Designing a minibinder against SoxY

The target is the thiosulfate oxidation carrier protein SoxY from Gammaproteobacteria.

Target sequence: MAISRRKFLNMLTVGSAACLTLLTPITSWAAWASDAFNADKPEDAYKHLFGSTDAQESDEIKLKVPKIAENGGAVPVSVKTTMKNVESISIFVKDNPQPLTASFQIPAGTLADISTRIRLAQTSTVTAVIKADGKLYSKSQEVKVTIGGCGG

Starting binder sequence: EVVFKFPELVHRYPDEFVVKIRLNDSIELFLHLQGGYFDYEDGKYYNIVKELKLYDLKKNKPFPEEFVEKAKKTESMDEMVELVKKYWRENQ

Computed backbone of the complex, before any changes:
């Protein structure tokens, strides 16, 4: 059941009791492919996701977010670029409990042009990170939030 | 209802969200995703696709529903995108 899997995932992010029941077979924790999404610091998320924290700021990335969001629960974000050979687009919110918010692998021959909504727990910097030709590029924008979104 | 996994798309918040992706100058993909889960067998994090829509930007109309149902049966975004682009080329 899809609902039971979501409740199970929520228990893992919140409940240390689930961790205690799994302590003897510890190797199951190393099988998490999404360690980047569980990281509570941006640097750790970068390392898990890319193996590097070395991103070059680039004006070729068009990051569109409002400068002021009245409700942080669903902030619109658009990321696009004309860079070639884009491999992925990732979105970070520096001051969220888990800064990595979304990561999209871009299929070959697909435009690097995505739109979605993200949650900001509080006023924070939103950063788009694009991996292209094996290198990391970034663009940031501060978003002021008057009513923070619920954090996980 | 058809549910499939897209390991290439991971979005943590909110539990349900929409993503629009421009596949090329002619094709827009719209996805309605339900929040993800971790699959312990393959070690990957997935979102569940609740709705998939394809729109032809040049002709200003949706792709045929029969084709969209075929696209929903793919097992990855790469496979789906290749199928969509092949259909588009063949039906110009």
């Amino acid at each position: 059941m899809a609902i039971s899997r979501r409740k199970f995932l929520n228990m893992l992010t919140v409940g240390s009791a689930a961790c205690l029941t799994l302590l003897t077979p510890i190797t199951s924790w190393a099988a998490w492919a999404s360690d980047a999404f569980n990281a509570d610091k941006p640097e750790d998320a970068y390392k898990h996701l890319f193996g590097s924290t070395d991103a070059q700021e680039s004006d070729e990335i068009k990051l569109k977010v409002p400068k002021i969001a009245e409700n942080g629960g669903a902030v619109p974000v658009s990321v696009k670029t004309t860079m070639k050979n884009v491999e992925s687009i990732s979105i970070f919110v520096k001051d969220n409990p888990q800064p990595l918010t979304a990561s999209f692998q871009i299929p070959a021959g697909t435009l690097a042009d995505i739109s979605t909504r993200i949650r900001l727990a509080q006023t924070s910097t939103v950063t788009a990170v694009i991996k292209a030709d094996g290198k990391l590029y970034s663009k940031s924008q501060e978003v002021k939030v008057t009513i923070g979104g619920c954090g996980g | 209802e058809v549910v499939f996994k897209f390991p290439e798309l991971v979005h943590r918040y909110p539990d349900e969200f929409v993503v629009k992706i421009r596949l090329n100058d002619s094709i827009e993909l719209f996805l309605h995703l339900q929040g993800g889960y971790f699959d312990y067998e393959d070690g990957k994090y997935y979102n569940i696709v609740k709705e998939l829509k394809l729109y032809d930007l040049k002709k200003n109309k949706p792709f045929p529903e029969e084709f969209v149902e075929k696209a929903k049966k793919t097992e990855s975004m790469d496979e789906m995108v290749e199928l969509v682009k092949k259909y588009w080329r063949e039906n110009q």

Every structure and binding effect described here is predicted by computation rather than measured.

Q: The first step changes binder lysine 20 to glutamine and glycine 43 to asparagine. Lys20 forms a backbone hydrogen bond with target Ser115, while Gly43 has no stable contact. Should I prioritize this variant when choosing which binders to make?

A: There is no particular reason to; predicted binding is about the same, so the starting sequence remains the working design. Gln20 keeps the bond, which needs no specific side chain. Asn43 grazes target Ala31 and Ser34, and the shifted binder loses hydrogen bonds to target Gln98 and Leu111.

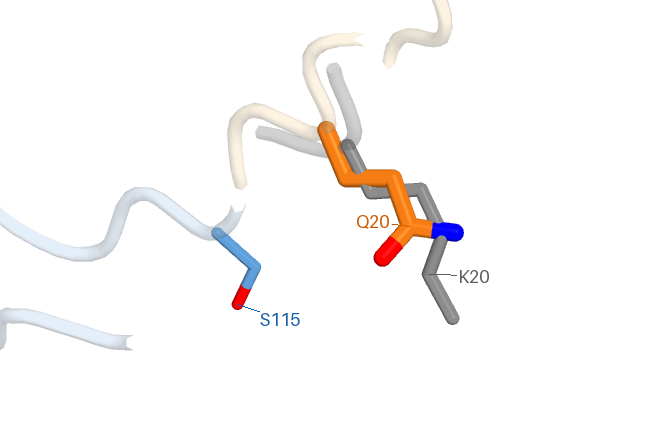
Lysine 20 to glutamine beside target Ser115, with the old side chain gray, the new one orange and the target blue. Throughout, dashed lines are the polar contacts of just the one model drawn; the description keeps to bonds found in a majority of the models.

Q: Binder His11 rests against target Ala102 and hydrogen-bonds to Thr116 and the Arg117 backbone. Binder Tyr13 bonds to target Gln98 and lies against Arg119. Is changing histidine 11 to aspartate and tyrosine 13 to glutamate a downgrade?

A: No, it is predicted to be a lateral move, and it is not kept. Asp11 loses steady contact, and Glu13 only brushes target Arg119. Binder Val19 gains contact with target Thr116, but the contacts do not explain why the losses cost so little.

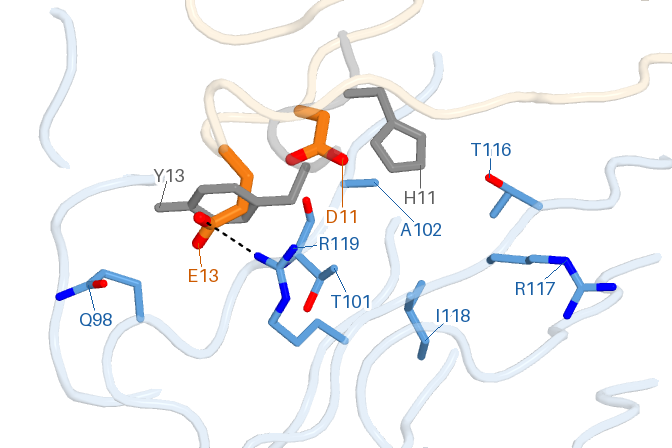
Histidine 11 to aspartate and tyrosine 13 to glutamate, near target Gln98, Thr116 and Arg119.

Q: Binder Leu9 sits against target Phe104, while binder Phe38 has no steady partner. Would weaker binding be predicted after changing leucine 9 to lysine and phenylalanine 38 to glutamate?

A: Yes, weaker binding is predicted, and the pair is dropped. Lys9 lies against target Phe37 instead, Glu38 grazes target Met11, and binder Glu8 loses its backbone pairing with target Gln105. A charge probably suits the nonpolar Phe104 ring poorly, though either substitution could be responsible.

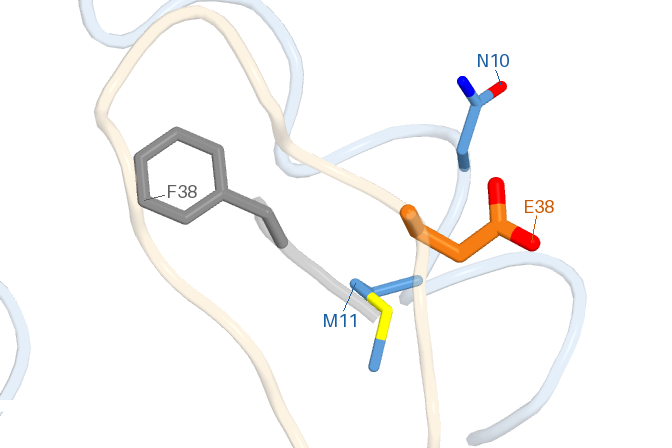
Phenylalanine 38 to glutamate, near target Asn10 and Met11.

Q: On the binder's second strand, Arg22 pairs its backbone with target Leu111 and Asp113, and Leu23 with target Leu111. Would changing arginine 22 to proline and leucine 23 to phenylalanine help or hurt?

A: It is predicted to hurt greatly, so the working design stands. The variant cannot be placed reliably on the target. Proline lacks the amide hydrogen used in strand pairing, which is a likely cause, although the bulkier Phe23 may contribute.

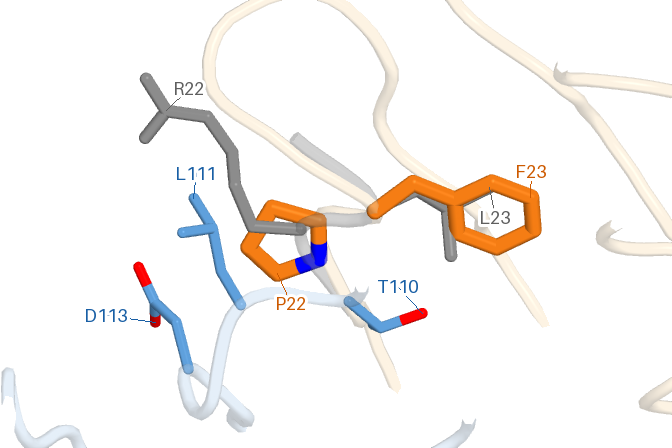
Arginine 22 to proline and leucine 23 to phenylalanine, overlaid on the earlier pose beside target Thr110, Leu111 and Asp113.

Q: Binder Val19 touches target Phe104, and binder Gly36 makes no lasting contact. How would changing valine 19 to lysine and glycine 36 to histidine affect the interaction?

A: It would weaken it sharply, by prediction, and both are discarded. No dependable bound arrangement emerges. As at position 9, lysine replaces a nonpolar neighbor of target Phe104, suggesting that this patch resists charge. Replacing the glycine could also strain the binder's fold.

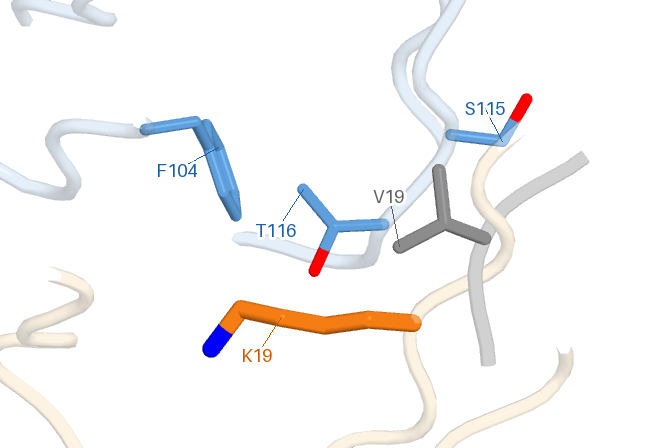
Valine 19 to lysine, near target Phe104, Ser115 and Thr116.

Q: Binder Val18 hydrogen-bonds through its backbone to target Thr116. Should I prioritize valine 18 to histidine?

A: Not particularly; computed binding hardly changes, and valine stays. The binder shifts, but His18 makes the same bond, so the side chain probably matters little here.

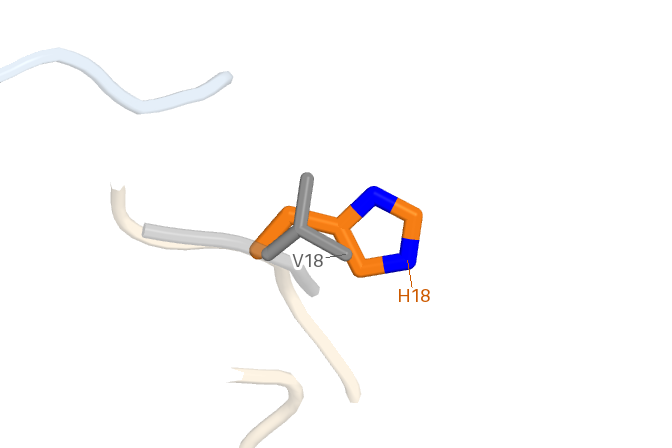
Valine 18 to histidine, with no target residue near enough to draw.

Q: Lys85, on the binder's second helix, hydrogen-bonds to the backbone of target Gly109. Should lysine 85 to leucine be considered a downgrade?

A: No, it is a predicted upgrade and enters the working design. Leu85 only brushes target Thr110, but the binder resettles, bringing its Ile21 against target Ile114 and its Leu23 against target Thr110. This packing may outweigh the hydrogen bonds lost, including those to target Gln98, Leu111 and Thr116.

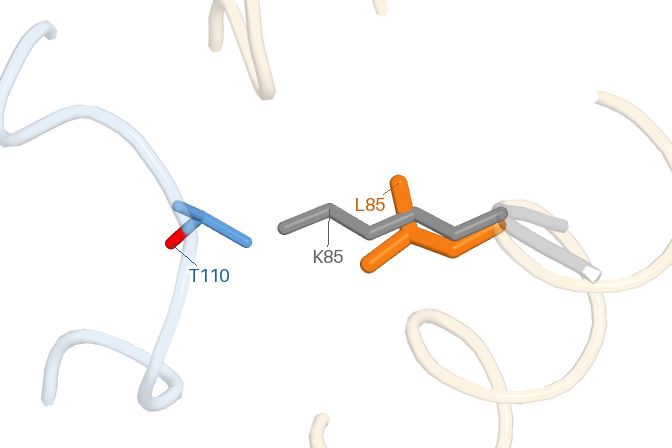
Lysine 85 to leucine, near target Thr110.

Q: Binder Lys20 now rests against target Ser115 as well as pairing with its backbone. Would weaker binding be expected from lysine 20 to methionine?

A: No, comparable binding is expected, and lysine stays. Met20 preserves the backbone bond, while binder Tyr40 leaves target Phe8. Together with the earlier glutamine, this suggests that position 20 works mainly through its backbone.

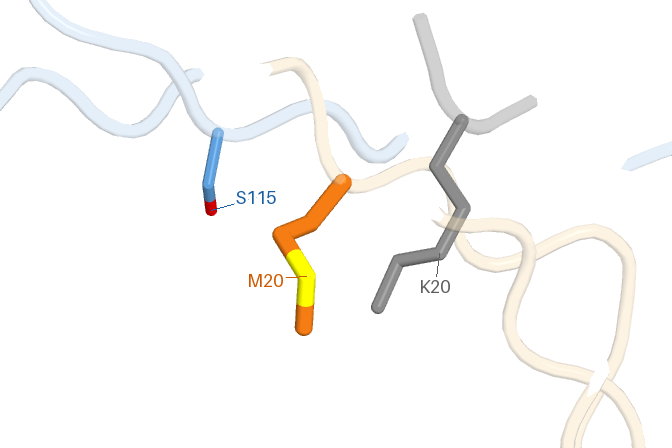
Lysine 20 to methionine, beside target Ser115.

Q: Binder Leu9 contacts target Phe104, while binder Ile48 has no stable target partner. Would changing leucine 9 to isoleucine and isoleucine 48 to tyrosine help or hurt?

A: Neither, really, in the prediction, so the pair is set aside. Ile9 still meets target Phe104, and Tyr48 gains no partner. Unlike lysine, isoleucine preserves the nonpolar surface that the ring seems to prefer.

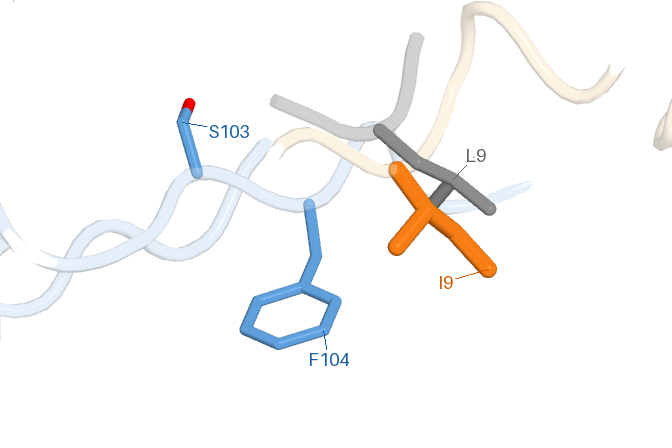
Leucine 9 to isoleucine, beside target Ser103 and Phe104.

Q: Binder Ile21 lies against target Ile114, and binder Lys44 grazes target Trp29. How would changing isoleucine 21 to methionine and lysine 44 to glutamate alter the interaction?

A: It is predicted to strengthen it, and both are carried forward. Met21 stays against target Ile114, and Glu44 meets target Ile26 as the pose adjusts. Flexible methionine may fit the nonpolar surface better, but neither substitution can be credited alone.

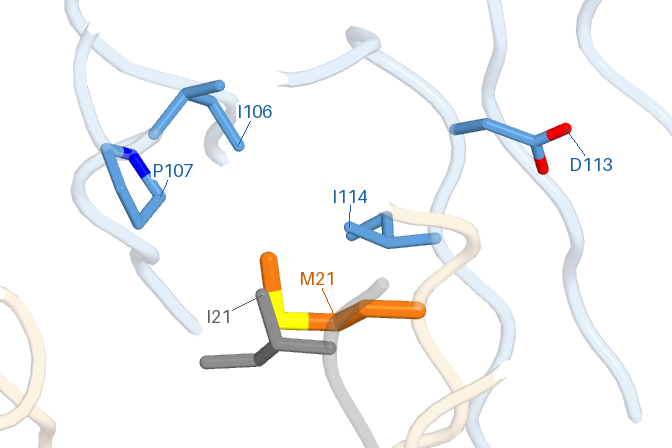
Isoleucine 21 to methionine, among target Ile106, Pro107, Asp113 and Ile114.

Q: Tyr40, in a binder loop, now has no steady target contact. Should I prioritize tyrosine 40 to methionine?

A: There is no special reason to; expected binding is about level, and tyrosine remains. Met40 also finds no lasting partner, which probably explains the indifference.

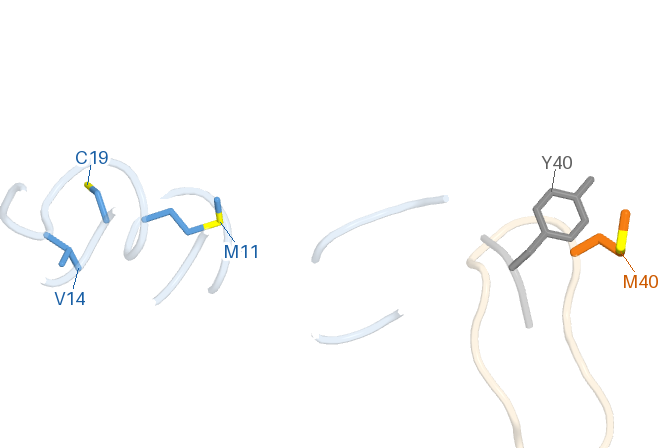
Tyrosine 40 to methionine, with target Met11, Val14 and Cys19.

Q: By this step, binder His11 only skims target Thr101 and Ile118, and binder Phe17 has no stable contact. Is changing histidine 11 to glutamine and phenylalanine 17 to tyrosine a downgrade?

A: No, it is a computed upgrade, and both join the working design. Gln11 lies against target Ala102 and Phe104 and hydrogen-bonds to Thr116 and the Arg117 backbone. Tyr17 also reaches target Phe104. Binder Tyr13 gains backbone pairing with target Arg119, though binder Arg12 releases target Gln98. A flexible amide that finds polar partners and a ring that covers Phe104 plausibly both help, but their shares are unknown.

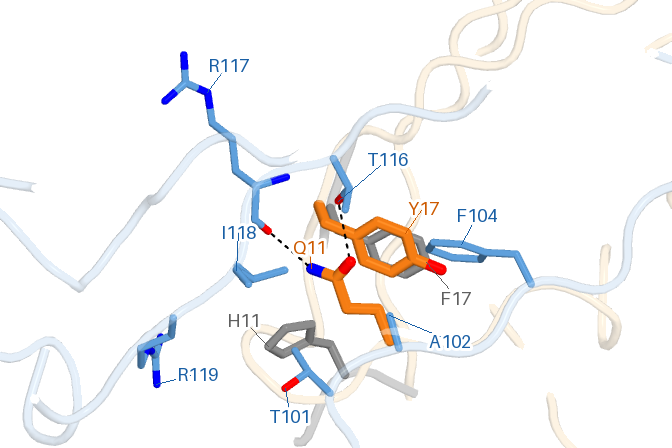
Histidine 11 to glutamine and phenylalanine 17 to tyrosine, near target Ala102, Phe104, Thr116 and Arg117.

Q: Binder Pro7 rests on target Trp29, and binder Tyr17 on target Phe104. Would weaker binding be expected after changing proline 7 to tryptophan and tyrosine 17 to leucine?

A: Yes, much weaker binding is predicted, and neither is kept. Trp7 lies against target Gln105 instead, and Leu17 merely grazes target Thr116. Binder Gln11 loses its bond to target Thr116, and binder Tyr13 its pairing with target Arg119. Losing the rigid proline, the ring at 17 or both may unseat this region.

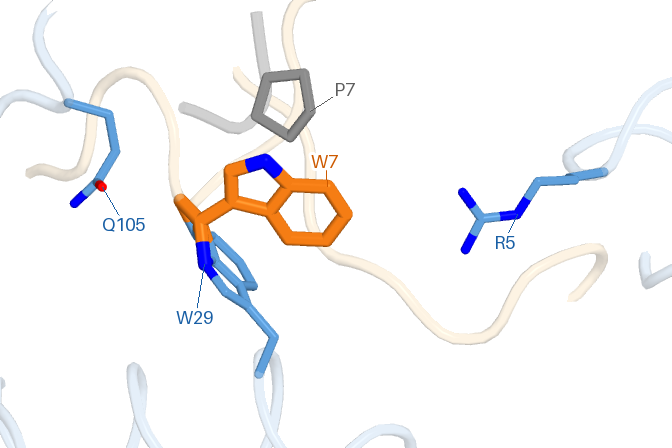
Proline 7 to tryptophan, with target Arg5, Trp29 and Gln105.

Q: Binder Glu41 forms a salt bridge with target Lys7, while binder Ile48 still lacks a partner. Would changing glutamate 41 to glutamine and isoleucine 48 to leucine help or hurt?

A: Neither, as modelled, so the working design is unchanged. Neutral Gln41 gives up the bridge and brushes target Asn10, and Leu48 makes no steady contact. The bridge seems to add little, as is common when water competes for charged groups.

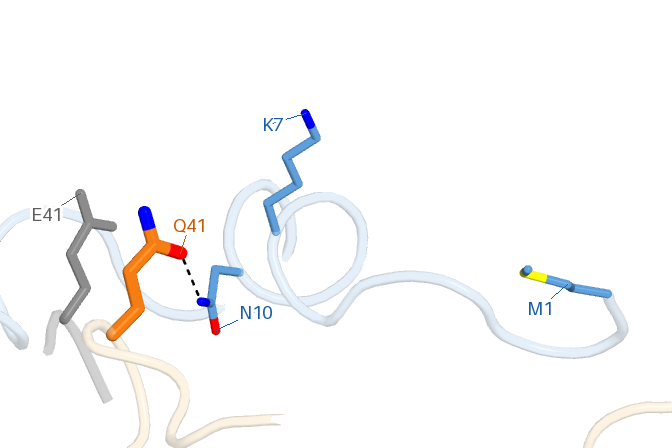
Glutamate 41 to glutamine, near target Met1, Lys7 and Asn10.

Q: Tyr37, on the binder's third strand, makes no lasting target contact. How would tyrosine 37 to glutamate change the interaction?

A: It is expected to weaken it, and tyrosine stays. Glu37 has no steady partner either, yet the binder shifts: its Tyr17 leaves target Phe104, and its Arg12 and Tyr13 lose bonds to target Asn38 and Arg119. The effect looks indirect, perhaps because the tyrosine supports the binder's own fold.

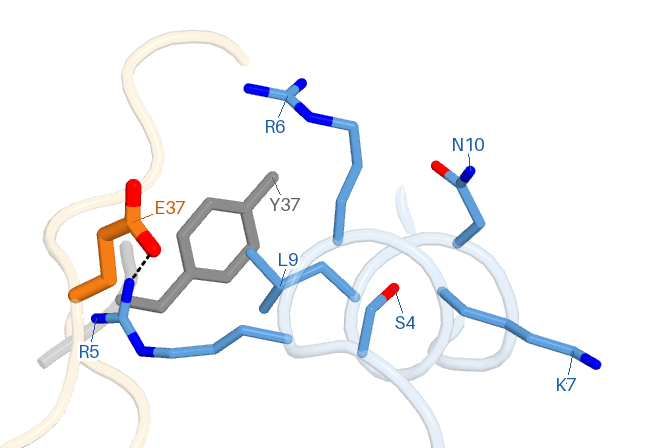
Tyrosine 37 to glutamate, with target Arg5, Arg6 and Lys7.

The best design carries lysine 85 to leucine, isoleucine 21 to methionine, lysine 44 to glutamate, histidine 11 to glutamine and phenylalanine 17 to tyrosine. It is predicted to bind far better than the start, with a confidently modelled interface.

Final sequence: EVVFKFPELVQRYPDEYVVKMRLNDSIELFLHLQGGYFDYEDGEYYNIVKELKLYDLKKNKPFPEEFVEKAKKTESMDEMVELVLKYWRENQ

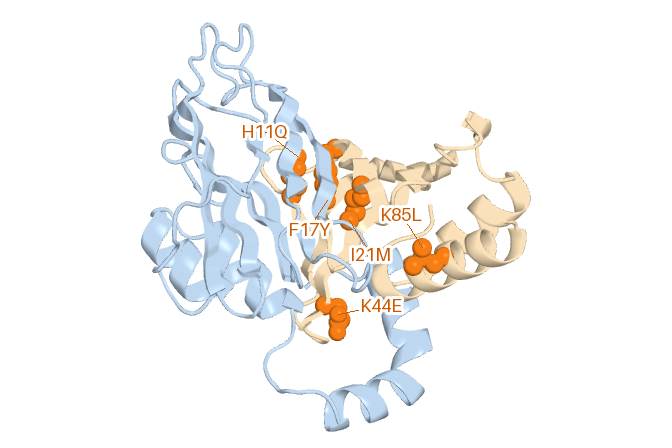
The final complex, with the target pale blue, the binder pale orange and the side chains that differ from the start as orange spheres.

The predictions favor a binder that pairs backbones along two stretches: binder residues 8, 10 and 12 with target Gln105, Ser103 and Thr101, and binder residues 20, 22 and 23 with target Ser115, Asp113 and Leu111. Around target Phe104, they favor leucine or isoleucine at binder position 9, and glutamine at 11 together with tyrosine at 17. Elsewhere they favor methionine at 21 against target Ile114, tested only alongside glutamate at 44, and leucine at 85, on the helix whose nonpolar Met77 and Val81 cover target Pro107.

Binder positions 18, 20, 40, 41 and 48 tolerate the substitutions tried. The predictions argue against glutamate at 37 and, with the caution due to paired substitutions, against lysine at 9 or 19, proline in the pairing strand at 22, and giving up Pro7 and Tyr17 together.